# Side-chain replacements in an antibody Fv directed at a cupin domain

A site built mostly from β-strands poses a mixed chemical problem: a binder must pair with exposed backbone groups, cover nonpolar side chains and accommodate the charges between them. The site considered here, on a cupin domain-containing protein from Actinomycetes, placed prolines and leucines alongside glutamates and arginines.

Target sequence: MRTLALRGGARVAVVPAEWCDAFGVVIRGRVQLELRDSEPGPILGRGAGFWLRGTGVRALRNPGRRTAKVRVVTPGPARSPASRGTL

Starting antibody Fv: VH: QVQLQQSGPRLVRPSQTLSLTCAISGDTSTFGVVPWSWIRQSPSRGLEWLGRTIPLSPGGNKYAVSVESRITVNPDTSRNQFTLQLNSVTPEDTALYYCAREKTTRSGSYYFGYWGQGTLVTVSS VL: QSALTQPASVSGSPGQSITISCTGTSSNDISGKAVHWYQQHPDKAPKVLLYEDSKRASGVSSRFSGSKSGNTASLTISGLQAEDQADYHCQSLDSSNNAVFGGGTKLTVL

The two are predicted to dock like this:
Amino acid sequence: MRTLALRGGARVAVVPAEWCDAFGVVIRGRVQLELRDSEPGPILGRGAGFWLRGTGVRALRNPGRRTAKVRVVTPGPARSPASRGTL
Amino acid sequence: QVQLQQSGPRLVRPSQTLSLTCAISGDTSTFGVVPWSWIRQSPSRGLEWLGRTIPLSPGGNKYAVSVESRITVNPDTSRNQFTLQLNSVTPEDTALYYCAREKTTRSGSYYFGYWGQGTLVTVSS
Amino acid sequence: QSALTQPASVSGSPGQSITISCTGTSSNDISGKAVHWYQQHPDKAPKVLLYEDSKRASGVSSRFSGSKSGNTASLTISGLQAEDQADYHCQSLDSSNNAVFGGGTKLTVL
Repeated sequence: MRTLALRGGARVAVVPAEWCDAFGVVIRGRVQLELRDSEPGPILGRGAGFWLRGTGVRALRNPGRRTAKVRVVTPGPARSPASRGTL
Repeated sequence: QVQLQQSGPRLVRPSQTLSLTCAISGDTSTFGVVPWSWIRQSPSRGLEWLGRTIPLSPGGNKYAVSVESRITVNPDTSRNQFTLQLNSVTPEDTALYYCAREKTTRSGSYYFGYWGQGTLVTVSS
Repeated sequence: QSALTQPASVSGSPGQSITISCTGTSSNDISGKAVHWYQQHPDKAPKVLLYEDSKRASGVSSRFSGSKSGNTASLTISGLQAEDQADYHCQSLDSSNNAVFGGGTKLTVL
């Protein structure tokens, strides 16, 4: 579990290998999802959760001037069942 | 390009629950991360936004104050569908109901670029 | 009471220009907010014409234009044609960022 801080106007790319099973929660400010081809997506406020499981989301943006914060929860590979076909 | 197809009963009795389904076809690759809304239209009220879901964002649901105590909008990501459930209906809920997809603009506003075909729901004994 | 004020009806003859207004109320000021416009033919769903006050949606004729000054947005249709006969709705966001619509304007082409 980690916290991302986004300064006003900041953009954080969604790297698929880091985020494929991640769940984020906006804990301060607002965050905008950026879709493919830089298309703007919805703006999410404090308390909003979102999944990033290979959706169309390419980045998180802070559309405001104050720092936004996102709590990110990623199930570790050791905590996931090994791929369901491994056993 | 997406297409929105509505289904559900057209007659509902007072005090019951109005339930409608909107099925999405075409490019569904972003179904989970764009907002999907219900909007109704009546002669006395015109167009009235009711609420929305962002299917993979549980805290992203929003509802109009006028109906927030009675409304639920639920996604079904396995079927690329979302539903309207409006409890305790009265004749004032008689309207033409639309589902729609929101398009967020660069200014942070949004409009509705895709609409379902509409379902006229009558609430009557 | 609609959240945004539009005239109930307007009319014009083919070839004329007409303008439809959309004015915010004291509880729904639009001077700092984007306004979007929809055309709705009978028995059809609304179709977006303009977004962000003045930008045309894909496939929309340049005969449709928009502007906003202070608390009033305007949709102008030039070179009026019979198929422009429809209802027109403006839309913006309230202070909670929920969509709100004008009461609609019925355009009659004479």

All structures and changes in binding came from computation, not from experiment. Residues were numbered sequentially along each chain rather than by an antibody convention. Each variant was built on, and compared with, the best design to that point, termed the baseline.

## Heavy-chain T104N

The heavy-chain replacement T104N was predicted to improve binding and entered the baseline. In CDR-H3, Thr104 had rested against target Gly41 and hydrogen-bonded to its backbone. Asn104 gave up that bond but lay against both Pro40 and Gly41, so broader coverage of the target strand may have helped. The gain came even though heavy-chain Asp27 and Ser29 lost their polar contacts with target Arg36.

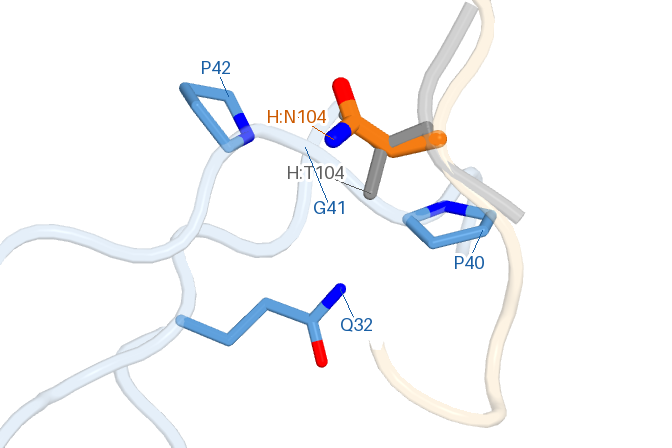
Heavy-chain T104N, with the old side chain in gray, the new one in orange and target Gln32, Pro40, Gly41 and Pro42 in blue. Each close-up shows one of several predicted models, with close polar atoms joined by dashes; a bond that most other predictions lack is treated as absent in the text.

## Heavy-chain N104H

Heavy-chain N104H left predicted binding essentially unchanged, and Asn104 stayed. Histidine kept the contacts with target Pro40 and Gly41 and also reached Pro42, while heavy-chain Ser29 regained its hydrogen bond to target Arg36. A polar ring thus appeared acceptable, although its extra reach brought no advantage.

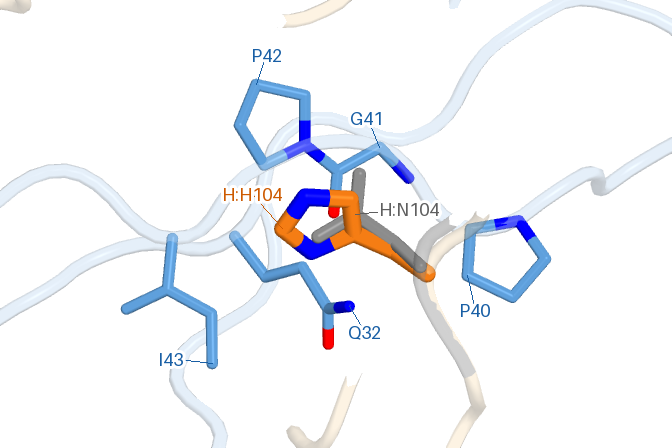
Heavy-chain N104H beside target Gln32 and Pro40 through Ile43.

## Heavy-chain T30E

No appreciable change in binding was predicted for heavy-chain T30E, which was not retained. Thr30 in CDR-H1 had only grazed target Arg36, whereas Glu30 lay against it and formed a salt bridge. The cost of desolvating the charges may have offset their attraction.

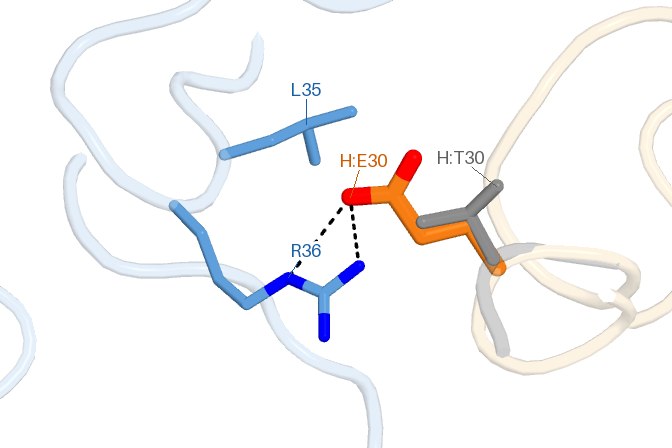
Heavy-chain T30E with target Leu35 and Arg36.

## Heavy-chain S57D/light-chain N97G

Together, heavy-chain S57D/light-chain N97G were predicted to impair binding, so the baseline stood. Asp57 in CDR-H2 preserved serine's hydrogen bond to the target Gly49 backbone and added contact with Ala48, but neighbouring heavy-chain Pro58 lost its own backbone bond to Gly49. In CDR-L3, glycine removed a marginal contact with target Arg30. Polar contacts gained with target Arg36 and Glu39 evidently did not compensate, and the effects of the replacements could not be separated.

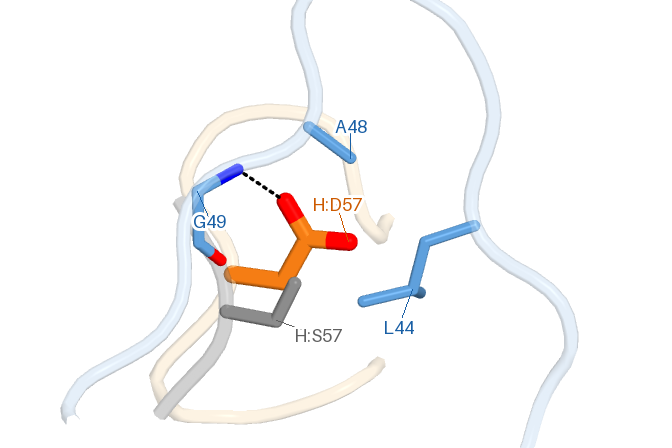
Heavy-chain S57D near target Leu44, Ala48 and Gly49.

## Heavy-chain V34I/S57K

The heavy-chain variant V34I/S57K was predicted to impair binding and was set aside. Ile34 in CDR-H1 engaged target Leu35 more fully than valine had, while heavy-chain Val33 lost that contact. Lys57 lay against target Leu44 and Ala48, but neither it nor heavy-chain Pro58 hydrogen-bonded to target Gly49. Disturbed backbone pairing was a plausible cost of both charged residues at position 57, although neither was tested alone.

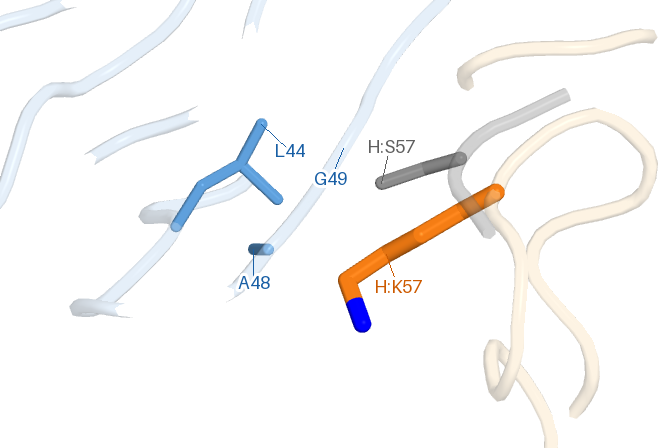
Heavy-chain S57K near target Leu44, Ala48 and Gly49.

## Heavy-chain P35Y

Heavy-chain P35Y was predicted to improve binding and was carried forward. Tyrosine maintained this CDR-H1 position's contact with target Pro42 and added a hydrogen bond to the Ile43 backbone. The CDR-H2 contacts also shifted: heavy-chain Leu56 settled against target Leu33 and Phe50 and paired with the Trp51 backbone, while heavy-chain Pro58 lost its contact with target Phe23 and its bond to Gly49. The benefit could have come from the new ring or from releasing proline's backbone constraint.

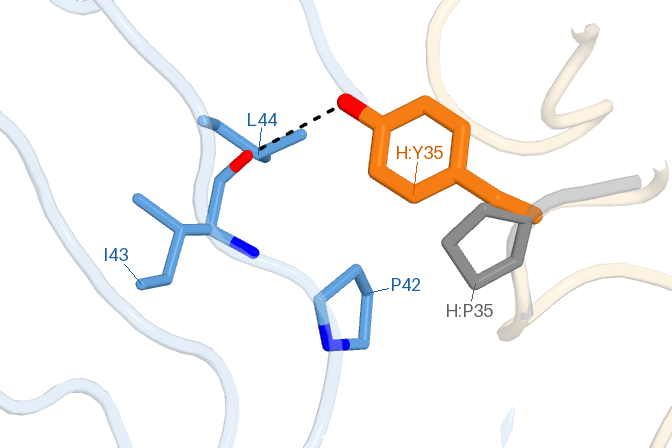
Heavy-chain P35Y alongside target Pro42, Ile43 and Leu44.

## Heavy-chain S29K

With heavy-chain S29K, predicted binding stayed about the same, and the baseline was kept. Ser29 in CDR-H1 only brushed target Arg36 in this baseline, and lysine made no persistent target contact, suggesting that the position contributed little.

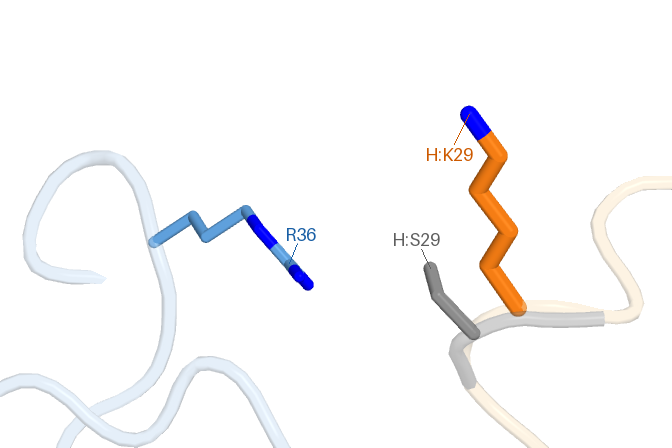
Heavy-chain S29K and target Arg36.

## Heavy-chain D27W/K103F

The heavy-chain pair D27W/K103F was predicted to impair binding and was dropped. Lys103 in CDR-H3 had formed a salt bridge with target Glu39, which phenylalanine could only skim. Asp27 in CDR-H1 had been at the edge of contact with target Arg36, and tryptophan found no stable partner. The lost charge pair seemed the likelier cause, although it was not isolated.

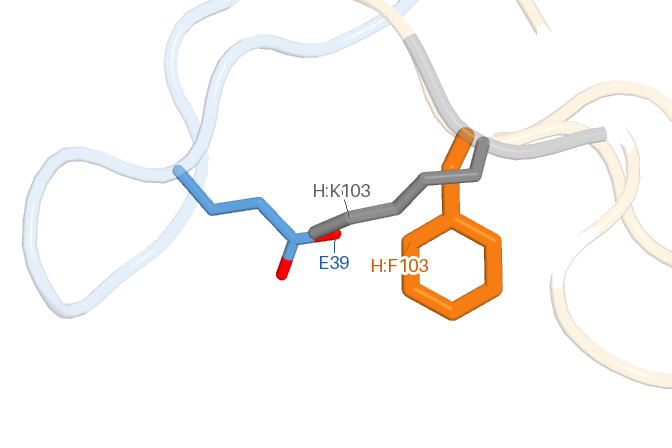
Heavy-chain K103F and target Glu39.

## Heavy-chain N104R

Heavy-chain N104R was predicted to impair binding severely, leaving Asn104 in place. Arginine still covered target Pro40 and Gly41, but adjacent heavy-chain Thr105 lost its backbone hydrogen bond to target Gln32. A long, charged side chain may have distorted CDR-H3, though the contacts did not fully explain so large a penalty.

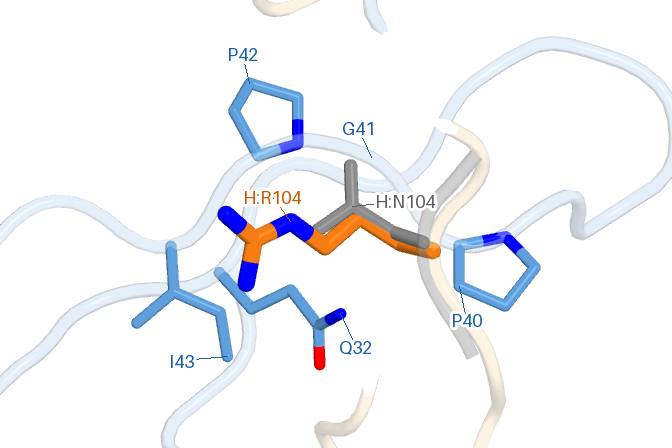
Heavy-chain N104R with target Gln32 and Pro40 through Ile43.

## Heavy-chain G108T

A replacement further along CDR-H3, heavy-chain G108T, was predicted to impair binding and was not kept. Glycine had scarcely reached target Ile43, whereas threonine pressed against Ile43 and Pro63. These added contacts did not explain the result; the loop may have needed glycine's small size or conformational freedom.

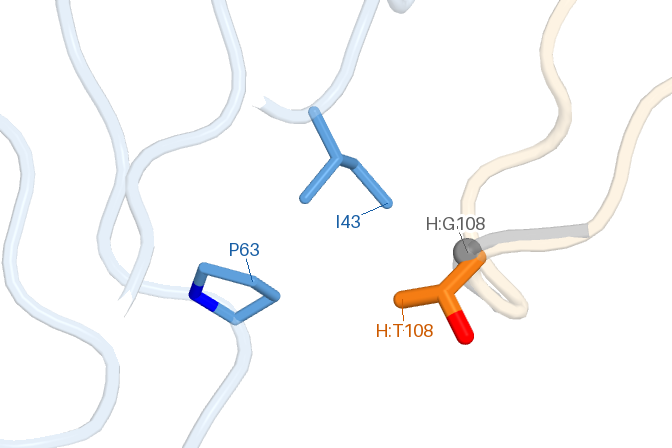
Heavy-chain G108T beside target Ile43 and Pro63.

## Heavy-chain Y35H

Heavy-chain Y35H was predicted to have little effect on binding, so Tyr35 remained. Histidine made only glancing contact with target Pro42 and Ile43 and lacked tyrosine's hydrogen bond, and heavy-chain Leu56 lost contact with target Phe50. This tolerance suggested that the earlier gain owed more to removing proline, or to having an aromatic ring, than to the hydrogen bond.

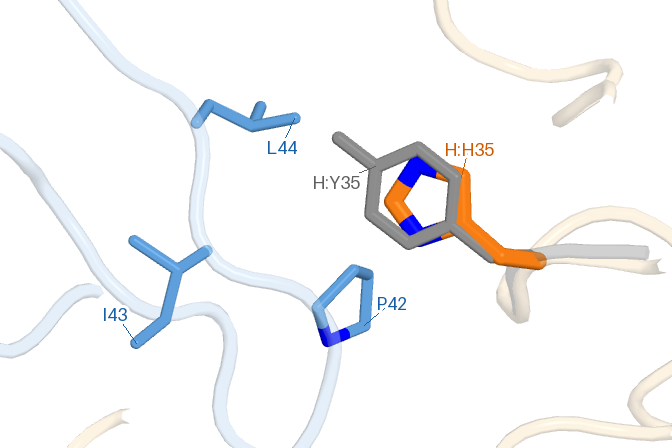
Heavy-chain Y35H alongside target Pro42, Ile43 and Leu44.

## Heavy-chain S29I/N104L

Combining heavy-chain S29I/N104L was predicted to impair binding greatly, and the baseline held. Ser29 had lightly touched target Arg36, and Asn104 had covered target Pro40 and Gly41. The variant could not be placed reliably on the target, so its contacts could not be interpreted. Earlier single replacements pointed toward position 104 as the more sensitive, without excluding a role for Ile29.

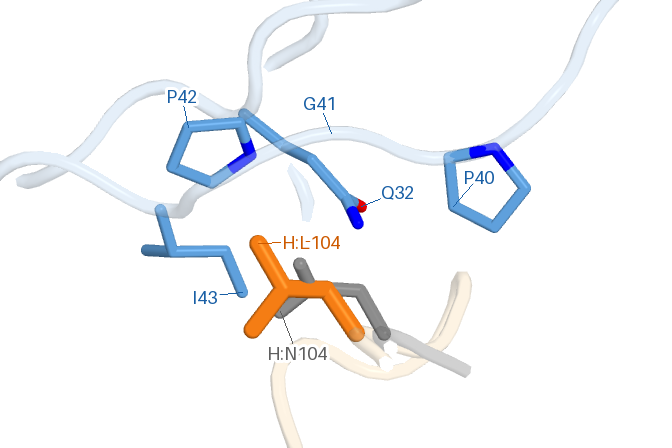
Heavy-chain N104L with target Gln32 and Pro40 through Ile43.

## Heavy-chain N104F

The single heavy-chain replacement N104F was predicted to impair binding and was not adopted. Like histidine, phenylalanine extended contact from target Pro40 and Gly41 to Pro42. Some contacts formed elsewhere, but heavy-chain Tyr35 lost its bond to target Ile43, and heavy-chain Val33 and Leu56 parted from target Leu35 and Leu33, respectively. The contrast with histidine suggested that this ring was too large or too nonpolar.

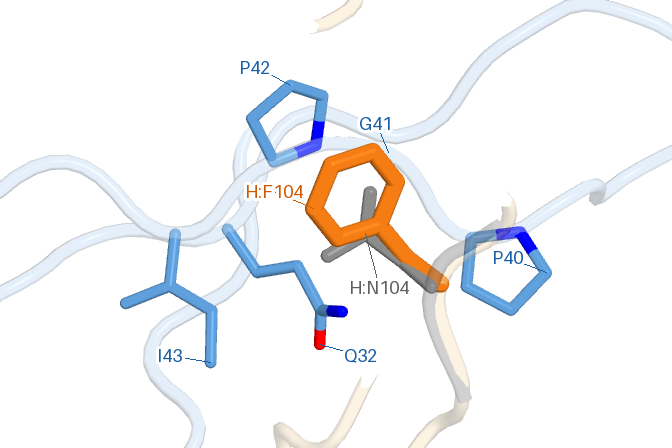
Heavy-chain N104F beside target Gln32 and Pro40 through Ile43.

## Heavy-chain V33I/I54N

Heavy-chain V33I/I54N was predicted to impair binding sharply, and neither replacement was kept. Ile33 in CDR-H1 retained valine's contacts with target Leu35 and Thr55 and added Val57. In CDR-H2, Ile54 had rested on target Pro42, whereas asparagine made no lasting contact. Loss of nonpolar cover over that proline, crowding at position 33, or both could have been responsible.

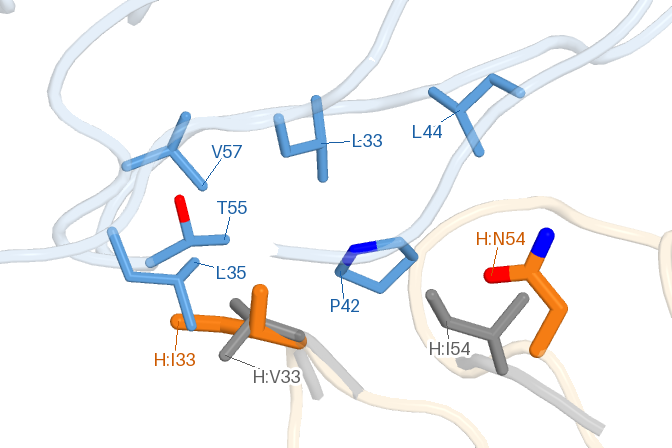
Heavy-chain V33I/I54N among target Leu33, Leu35, Pro42, Leu44, Thr55 and Val57.

## Heavy-chain V33A/R106Y

The heavy-chain combination V33A/R106Y was predicted to improve binding and became the baseline. Arg106 in CDR-H3 had contacted target Pro40 and hydrogen-bonded to the Ser38 backbone, but sat near the like charge of target Arg61. Tyrosine kept both interactions, lay against Arg61 and added a hydrogen bond to target Glu34.

Ala33 only skimmed the target patch around Leu35 and Thr55 that valine had occupied. Heavy-chain Pro58 gained contact with target Trp51, while heavy-chain Tyr35 lost its bond to target Ile43 and heavy-chain Leu56 left target Phe50. Relief of charge repulsion was a plausible explanation, but neither replacement was examined alone.

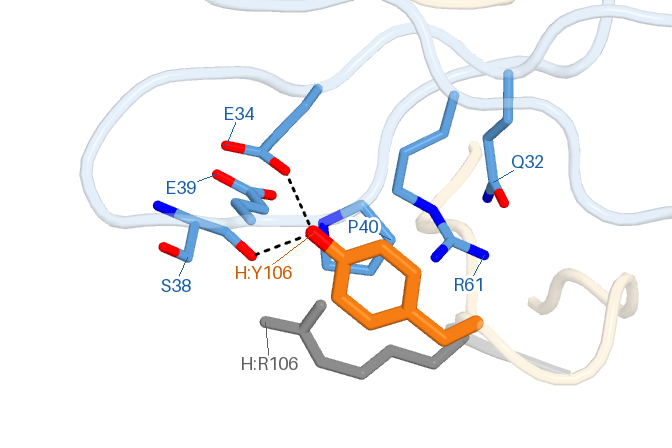
Heavy-chain R106Y among target Gln32, Glu34, Ser38, Glu39, Pro40 and Arg61.

## Heavy-chain V33A/P35Y/T104N/R106Y and the preferences of the site

The best design overall carried heavy-chain V33A/P35Y/T104N/R106Y with an unchanged light chain. These replacements were predicted to improve binding greatly over the start, and the interface was modelled with confidence.

Final sequence: VH: QVQLQQSGPRLVRPSQTLSLTCAISGDTSTFGAVYWSWIRQSPSRGLEWLGRTIPLSPGGNKYAVSVESRITVNPDTSRNQFTLQLNSVTPEDTALYYCAREKNTYSGSYYFGYWGQGTLVTVSS VL: QSALTQPASVSGSPGQSITISCTGTSSNDISGKAVHWYQQHPDKAPKVLLYEDSKRASGVSSRFSGSKSGNTASLTISGLQAEDQADYHCQSLDSSNNAVFGGGTKLTVL

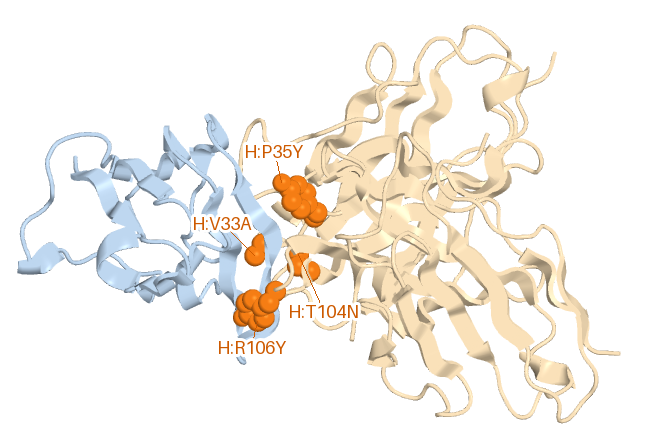
The final complex, with the target in pale blue, the binder in pale orange and side chains that differ from the start as orange spheres.

The predictions favored an interface carried by the heavy chain and centred on target Pro40 through Pro42. At heavy-chain position 104, they preferred a medium-sized, neutral polar side chain, asparagine or histidine. Tyrosine or histidine suited heavy-chain position 35, with nonpolar Ile54 retained against target Pro42. Heavy-chain Tyr106, facing target Glu34 and Arg61, was favored in combination with a small heavy-chain Ala33.

Around this core, heavy-chain Leu56 and Ser57 bonded to the target backbone, heavy-chain Pro58 rested on target Trp51, and heavy-chain Thr105 bonded to target Gln32. Heavy-chain Asp27 and Ser29 engaged target Arg36, although those contacts came and went without tracking the outcomes.

Within the heavy chain, the predictions disfavored arginine or phenylalanine at 104 and threonine in place of Gly108. Paired replacements argued, less conclusively, against leucine at 104, a charge at 57, asparagine at 54 and removal of Lys103. Additional contact alone was not enough to improve predicted binding.